Biochemist: A loop methionine on this target, a PqqD family protein from Bacillota, sits among aromatic side chains of the starting nanobody.

The target is: MKIKSDYVMREVAGTYVVVPTGKTSIDFSGMISLNGTGAFLWKQLAEDKSEQDLLSAMLEEYETEKATARADISEFLKKLKEADLLE

The starting nanobody is: QVQLVESGGGLVQPGGSLRLSCAASGFSLSSYNVQLLGWFRQAPGQGLEAVAAISGRSGSTYYADSVKGRFTISRDNSKNTLYLQMNSLRAEDTAVYYCAADLATPKSDFVAKFYWGQGTLVTVSS

Folding the sequences together gives this model.
Amino acid sequence: MKIKSDYVMREVAGTYVVVPTGKTSIDFSGMISLNGTGAFLWKQLAEDKSEQDLLSAMLEEYETEKATARADISEFLKKLKEADLLE
Amino acid sequence: QVQLVESGGGLVQPGGSLRLSCAASGFSLSSYNVQLLGWFRQAPGQGLEAVAAISGRSGSTYYADSVKGRFTISRDNSKNTLYLQMNSLRAEDTAVYYCAADLATPKSDFVAKFYWGQGTLVTVSS
């Protein structure tokens, strides 16, 4: 799984904002905000990653239970797919 | 439901000024759930740029380096309206300007959808 190359994350007034970089039609359904944990996972997906790769990264970065982290990653990926942000 | 409507765009000469308005409905600009209110723009042949924003919680402001000292973001909660005052306009400020709102709750929403207006065109030309 990897983030589409035509989207970038910016920090705007303490909020992480995903915006399109493309010059053609703007797809506003792909414009989202991320919290700190969401921004962390977004950065991981700059390269192709599996759910297990994301889980390993999250457990290393955060003091959280494996089951909680797995559920959070599943919800994160669901929302990225709904916004059509994954390659 | 949630709606944002921009107005105030038009044709202006370099060095001129415009004030953009964004009328919000379906939510209050002063609501606790407002995380960010902002103006974004897309210039011809360019990607979307964040121009100015207000943090809903802290009230801190953000400005792109290209507009600092020339543009001022503000809101009038009694009119439920966000503003962008644009002074000393330059040709490179020519763009469609979009009002946007983030209504996410940070704890429970890793990812939240932004709400957007239809845009208003600003053309800066001699």

Structural biologist: Every verdict on binding comes from a prediction, and the structures too are computed rather than measured. Numbering is sequential along each chain, and replacements are always in the nanobody.

Biochemist: Imagine p.Asp102Pro + p.Ala112Asn + p.Phe114Gln, all in CDR3. How does affinity compare?

Structural biologist: Asp102 and Ala112 hydrogen-bond to target Ser33, while Phe114 covers target Val17 and Met31 through Ser33. Predicted affinity is lower, so the start remains the incumbent. Pro102 loses its hydrogen bond, Asn112 keeps its backbone pairing, and Gln114 gives up Val17 and a backbone bond to Met31. Any of these losses could matter.

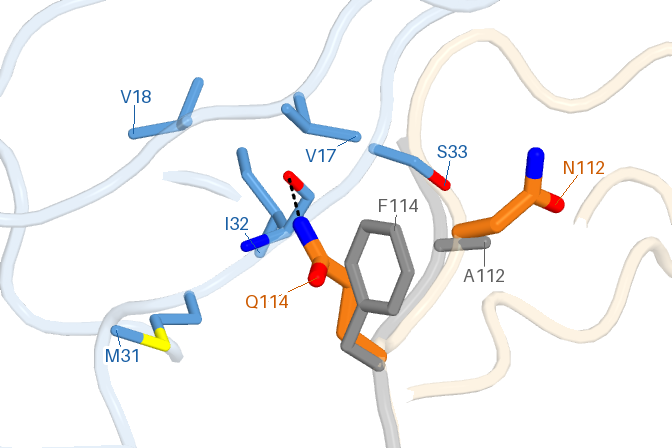
The replacements p.Phe114Gln + p.Ala112Asn near target Val17, Met31 and Ser33, with old side chains gray, new ones orange and target residues blue. In every panel, a dashed line is a polar contact in that particular model; the text goes by what most predictions agree on, which may be fewer bonds.

Biochemist: What do you expect p.Ser55Asn + p.Phe110Leu to do to binding?

Structural biologist: Ser55 in CDR2 grazes target Ala13; Phe110 in CDR3 rests against target Thr37, Asp72 and Phe76. I expect stronger binding, and this becomes the incumbent. Asn55 hydrogen-bonds to Ala13's backbone, while Leu110 trades Phe76 for target Gly38. The new bond plausibly helps, though neither replacement is tested alone.

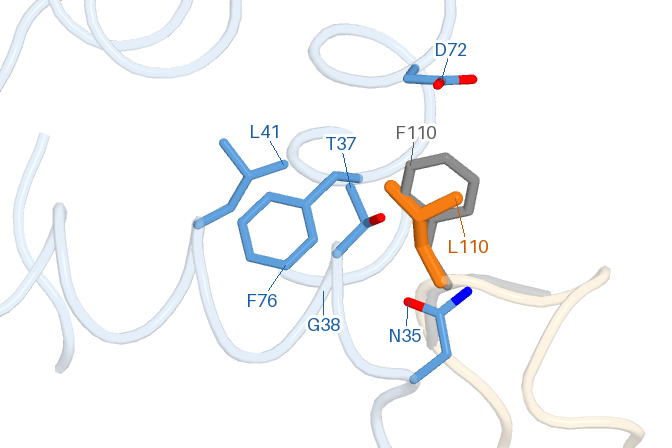
The replacement p.Phe110Leu beside target Thr37, Gly38, Asp72 and Phe76.

Biochemist: Keep, cut or indifferent: p.Asn55Tyr + p.Leu110His + p.Lys113Trp?

Structural biologist: Asn55 holds target Ala13, Leu110 meets the target's helices, and Lys113 brushes target Met31. Cut; predicted binding worsens sharply. No reliable pose emerges, so contacts cannot explain why.

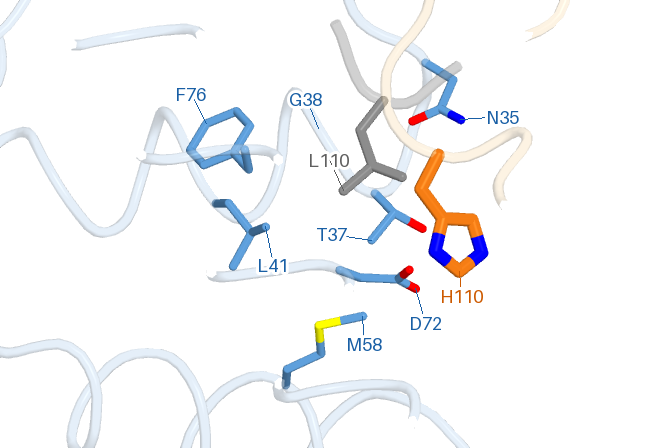
The replacement p.Leu110His near target Thr37, Leu41 and Phe76.

Biochemist: Tag p.Leu36Arg + p.Val111Ser: better, worse or tie?

Structural biologist: Leu36 in CDR1 touches target Val12; Val111 nestles among target Ile32, Leu34, Phe76, Lys79 and Leu80. Far worse, by prediction. The placement is uncertain, but both replacements put polar groups where hydrophobic packing is probably needed.

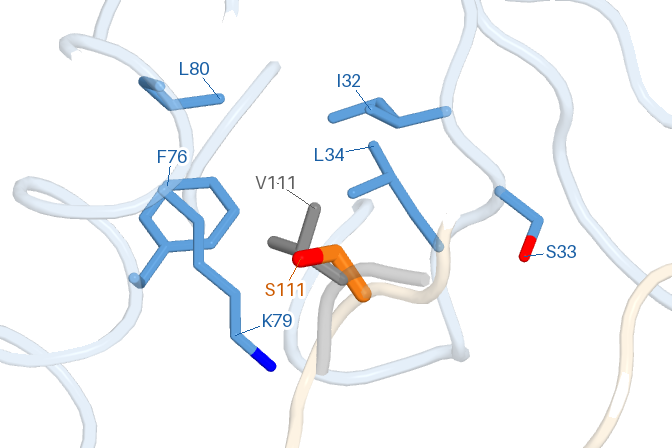
The replacement p.Val111Ser among target Ile32, Leu34 and Phe76.

Biochemist: Suppose a candidate differs only by p.Ala53Tyr + p.Tyr62Phe + p.Ala112Arg. How does its affinity compare?

Structural biologist: In CDR2, Ala53 skims target Val12 and Ala13, and Tyr62 leans on both; Ala112 pairs with target Ser33. Predicted affinity is comparable, and the incumbent stays. Tyr53 takes up the packing that Phe62 drops, possibly compensating. Arg112 retains the pairing, which uses only backbone atoms.

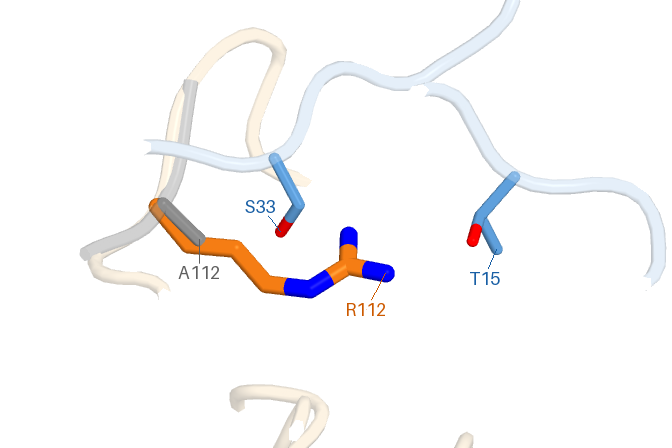
The replacement p.Ala112Arg beside target Thr15 and Ser33.

Biochemist: What, if anything, should p.Tyr62Lys + p.Val111Glu do?

Structural biologist: Tyr62 covers target Val12 and Ala13, and Val111 occupies the pocket by target Leu34. They are predicted to weaken binding greatly. There is no dependable pose, but burying charge against these nonpolar surfaces is probably costly.

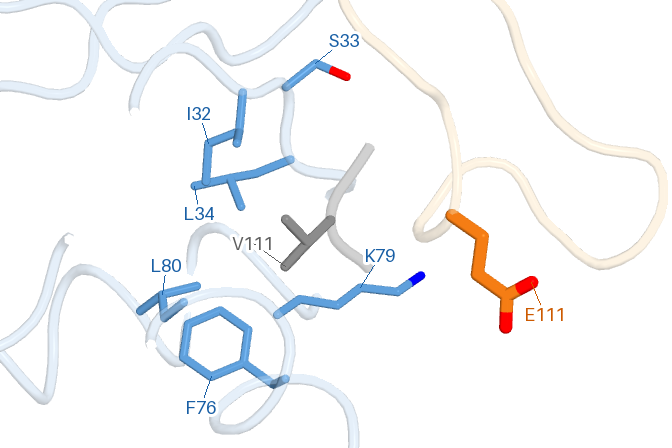
The replacement p.Val111Glu, laid onto the earlier design's pose, near target Leu34, Phe76 and Lys79.

Biochemist: Your call on p.Tyr62Gly + p.Leu110Gln?

Structural biologist: Tyr62 lies over target Val12, and Leu110 against target Thr37, Gly38 and Asp72. Cut; modelled binding is much poorer, and the complex is unresolved. Removing a ring and making a hydrophobic contact polar may undermine both patches.

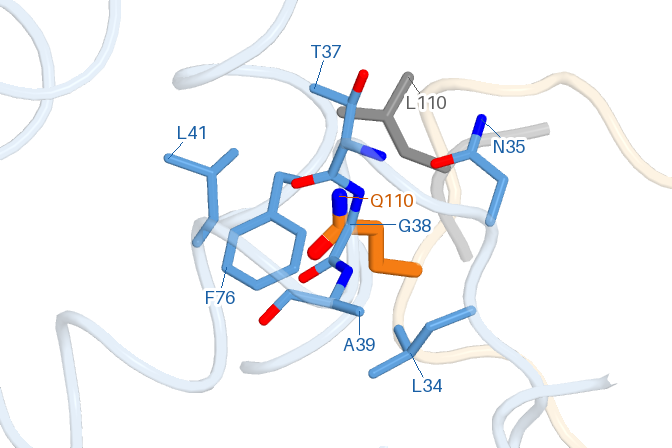
The replacement p.Leu110Gln, laid onto the earlier design's pose, near target Thr37, Gly38 and Leu41.

Biochemist: Which tag fits p.Ala53Arg + p.Asn55Asp + p.Tyr62Glu?

Structural biologist: All three original residues gather around target Ala13. The prediction is far worse, with no trustworthy geometry. My inference is that this small nonpolar patch poorly accommodates clustered charges.

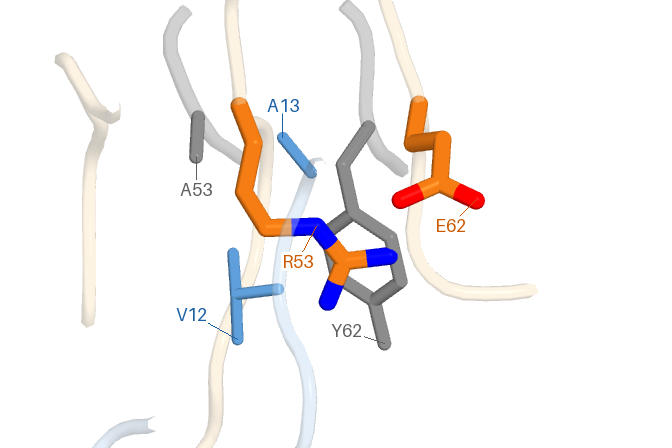
The replacements p.Tyr62Glu + p.Ala53Arg beside target Val12 and Ala13.

Biochemist: Picture the incumbent with p.Leu36Asn + p.Asp109Ser. Where does affinity land?

Structural biologist: Leu36 contacts target Val12, and Asp109 has a backbone hydrogen bond with target Asn35. Predicted affinity is much lower. Asn36 leaves Val12 to bond with target Thr15, while Ser109 only grazes target Asn35 and Glu75. The new bond apparently cannot repay the losses.

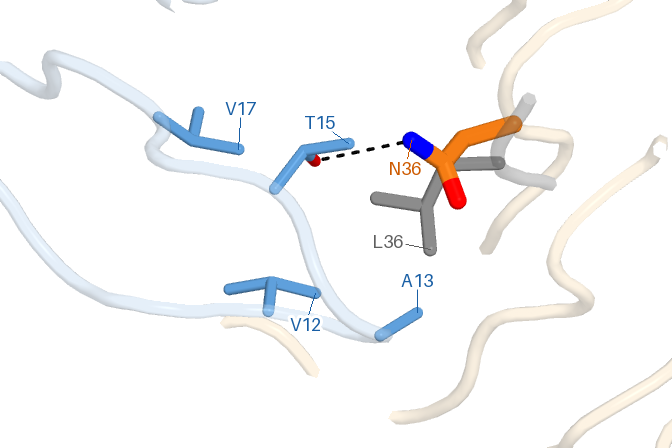
The replacement p.Leu36Asn near target Val12 and Thr15.

Biochemist: What effect do you expect from p.Val111Tyr + p.Ala112Asp?

Structural biologist: Val111 fills the target's hydrophobic pocket, and Ala112 pairs with target Ser33. I expect weaker binding. Asp112 keeps that pairing, but Tyr111 reaches only target Ile32 and Lys79, suggesting the ring is too large to enter.

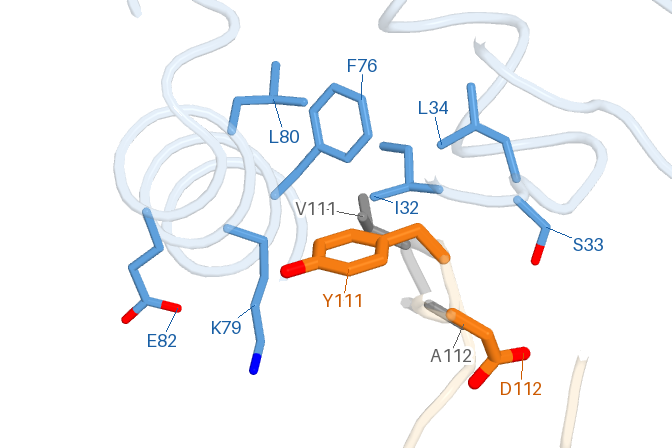
The replacements p.Val111Tyr + p.Ala112Asp near target Ile32, Ser33 and Lys79.

Biochemist: Do you keep or cut p.Asn55Val + p.Leu110Asn, or is it indifferent?

Structural biologist: Asn55 bonds to target Ala13; Leu110 touches target Thr37, Gly38 and Asp72. Cut; predicted binding worsens. Val55's side chain cannot hydrogen-bond, and Asn110 gains a bond to target Asn35 but abandons Gly38 and Asp72. Either replacement could be responsible.

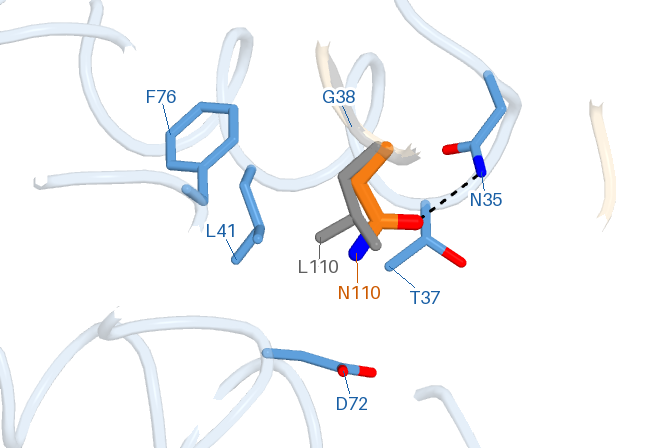
The replacement p.Leu110Asn beside target Asn35, Thr37 and Gly38.

Biochemist: Better, worse or tie for p.Leu36Met + p.Asp102Asn + p.Ala112Ser?

Structural biologist: Leu36 meets target Val12, and the other two bond to target Ser33. A predicted tie, so nothing carries forward. Those contacts survive, probably because the chemistry changes little, and Ser112 adds a bond to Ser33 without evident net benefit.

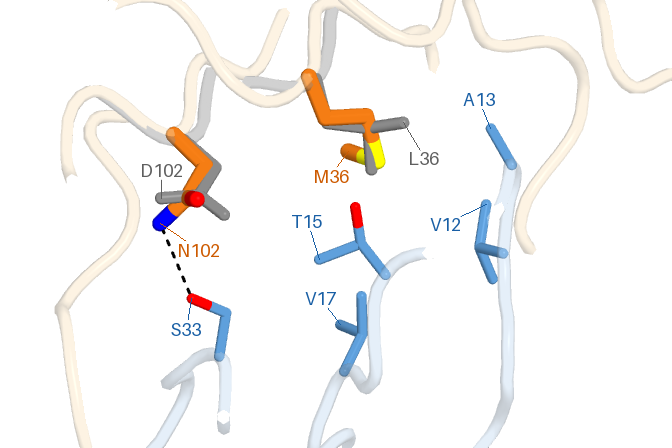
The replacements p.Leu36Met + p.Asp102Asn near target Val12 and Ser33.

Biochemist: Imagine p.Leu36Trp + p.Lys107Asp + p.Val111Leu. How does affinity compare?

Structural biologist: Leu36 sits on target Val12, Lys107 brushes target Asn35, and Val111 fills its pocket. Computed affinity is far lower, without a credible pose. The larger side chains might crowd their sites, though the charge reversal could also contribute.

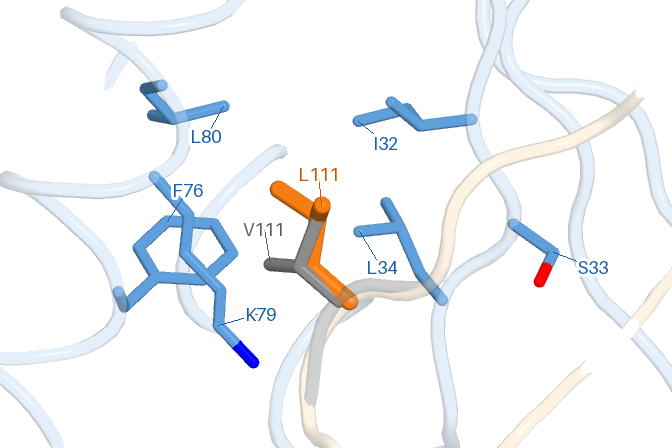
The replacement p.Val111Leu among target Ile32, Leu34 and Phe76.

Biochemist: What should p.Lys107Ala + p.Asp109Thr do to binding strength?

Structural biologist: Lys107 skims target Asn35, and Asp109 has a backbone bond with it. Probably nothing, the prediction says, so the incumbent stands. Both new residues make backbone bonds with Asn35, suggesting this pair of charges is dispensable.

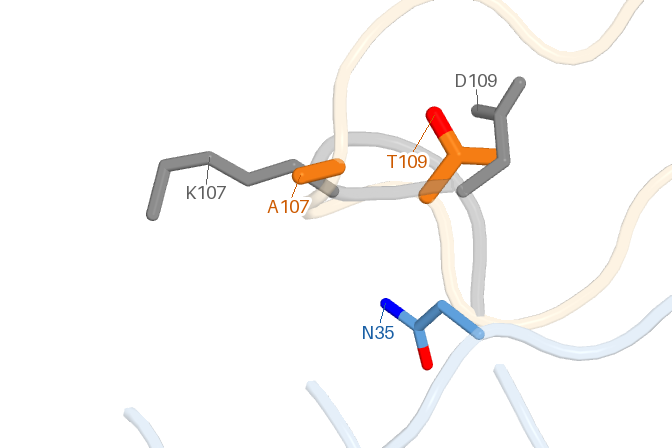
The replacements p.Asp109Thr + p.Lys107Ala beside target Asn35.

Biochemist: Give me a call on p.Asn55Tyr + p.Asp109Gln.

Structural biologist: Asn55 bonds to target Ala13, and Asp109 to target Asn35. Cut; predicted binding falls steeply. Gln109 keeps its bond, but Tyr55 merely rests on Ala13, and packing elsewhere with target Pro20, Met31 and Leu80 thins. The lost hydrogen bond may explain only part of so large a drop.

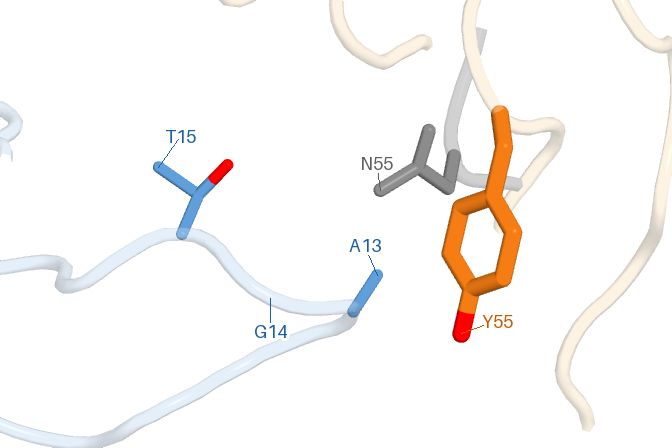
The replacement p.Asn55Tyr beside target Ala13, Gly14 and Thr15.

Biochemist: How do you tag p.Ser108Asn + p.Phe114Ile?

Structural biologist: Ser108 has no lasting partner; Phe114 covers target Val17, Met31, Ile32 and Ser33. Better, by prediction, and both carry forward. Asn108 just reaches target Asn35, while Ile114 keeps all that packing except Met31. These contacts do not explain the gain.

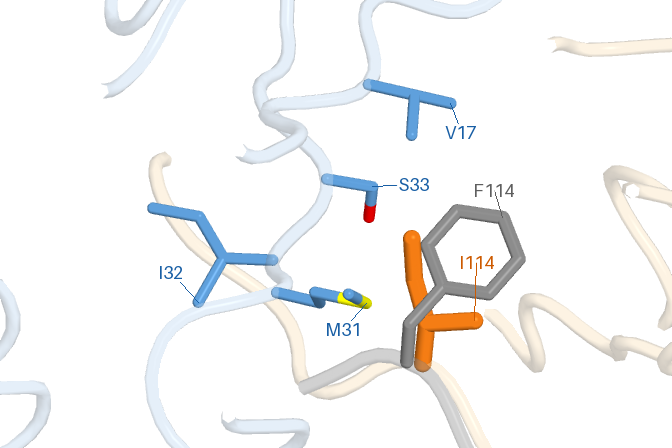
The replacement p.Phe114Ile near target Val17, Met31, Ile32 and Ser33.

Biochemist: Consider that incumbent with p.Asp102Ser + p.Leu110Phe + p.Ile114Phe. How does affinity compare?

Structural biologist: Asp102 bonds to target Ser33, Leu110 touches target Asn35, Thr37, Gly38 and Asp72, and Ile114 lies on the target's strands. Predicted affinity is higher, and all three are kept. Ser102 preserves the bond, Phe110 extends to target Leu41, Met58 and Phe76, and Phe114 regains target Met31. Binder Asn108 now bonds to Asp72, and binder Gln35 to Ser33. Fuller packing and these bonds plausibly share the credit.

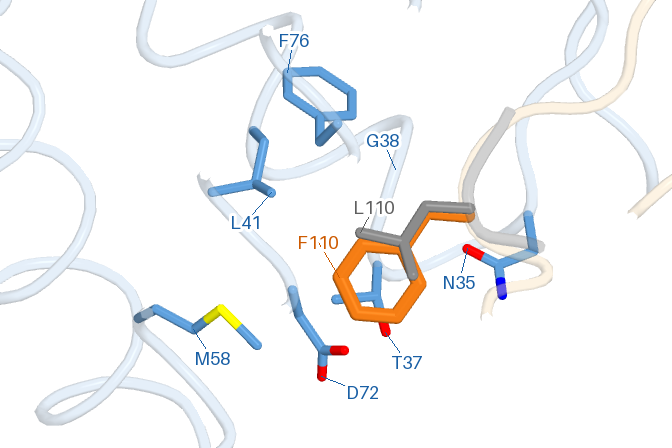
The replacement p.Leu110Phe among target Leu41, Met58, Asp72 and Phe76.

Biochemist: Which candidate is best overall?

Structural biologist: That one, predicted to bind far better than the start. With both phenylalanines restored, it differs only by p.Ser55Asn + p.Asp102Ser + p.Ser108Asn.

Its sequence is: QVQLVESGGGLVQPGGSLRLSCAASGFSLSSYNVQLLGWFRQAPGQGLEAVAAINGRSGSTYYADSVKGRFTISRDNSKNTLYLQMNSLRAEDTAVYYCAASLATPKNDFVAKFYWGQGTLVTVSS

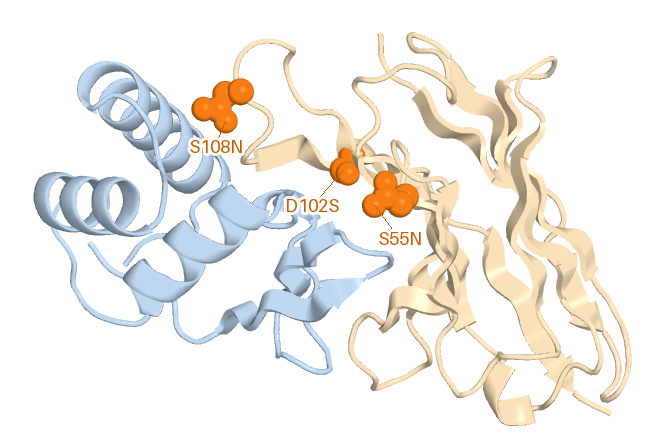
The whole final complex, target pale blue and binder pale orange, with side chains that differ from the start as orange spheres.

Biochemist: So what does this target want from a binder?

Structural biologist: The predictions favor a CDR3 whose backbone pairs with target Ser33 and Asn35 while presenting hydrophobic side chains: phenylalanine or leucine at binder position 110, compact valine at 111, and phenylalanine or isoleucine at 114. Framework residues, including binder Tyr98 and Trp116, cover target Phe28.

Around that core, they favor leucine or methionine at binder position 36, an aromatic ring against target Val12 and Ala13, and small hydrogen-bonding side chains: Asn55 to target Ala13, Ser102 to target Ser33, and Asn108 to target Asp72.

Since replacements always come in groups, each preference is an inference. On that basis, the predictions favor avoiding polar residues at binder positions 110 and 114, bulkier or polar ones at 36 and 111, charge or glycine at 62, and anything that costs position 55 its hydrogen bond.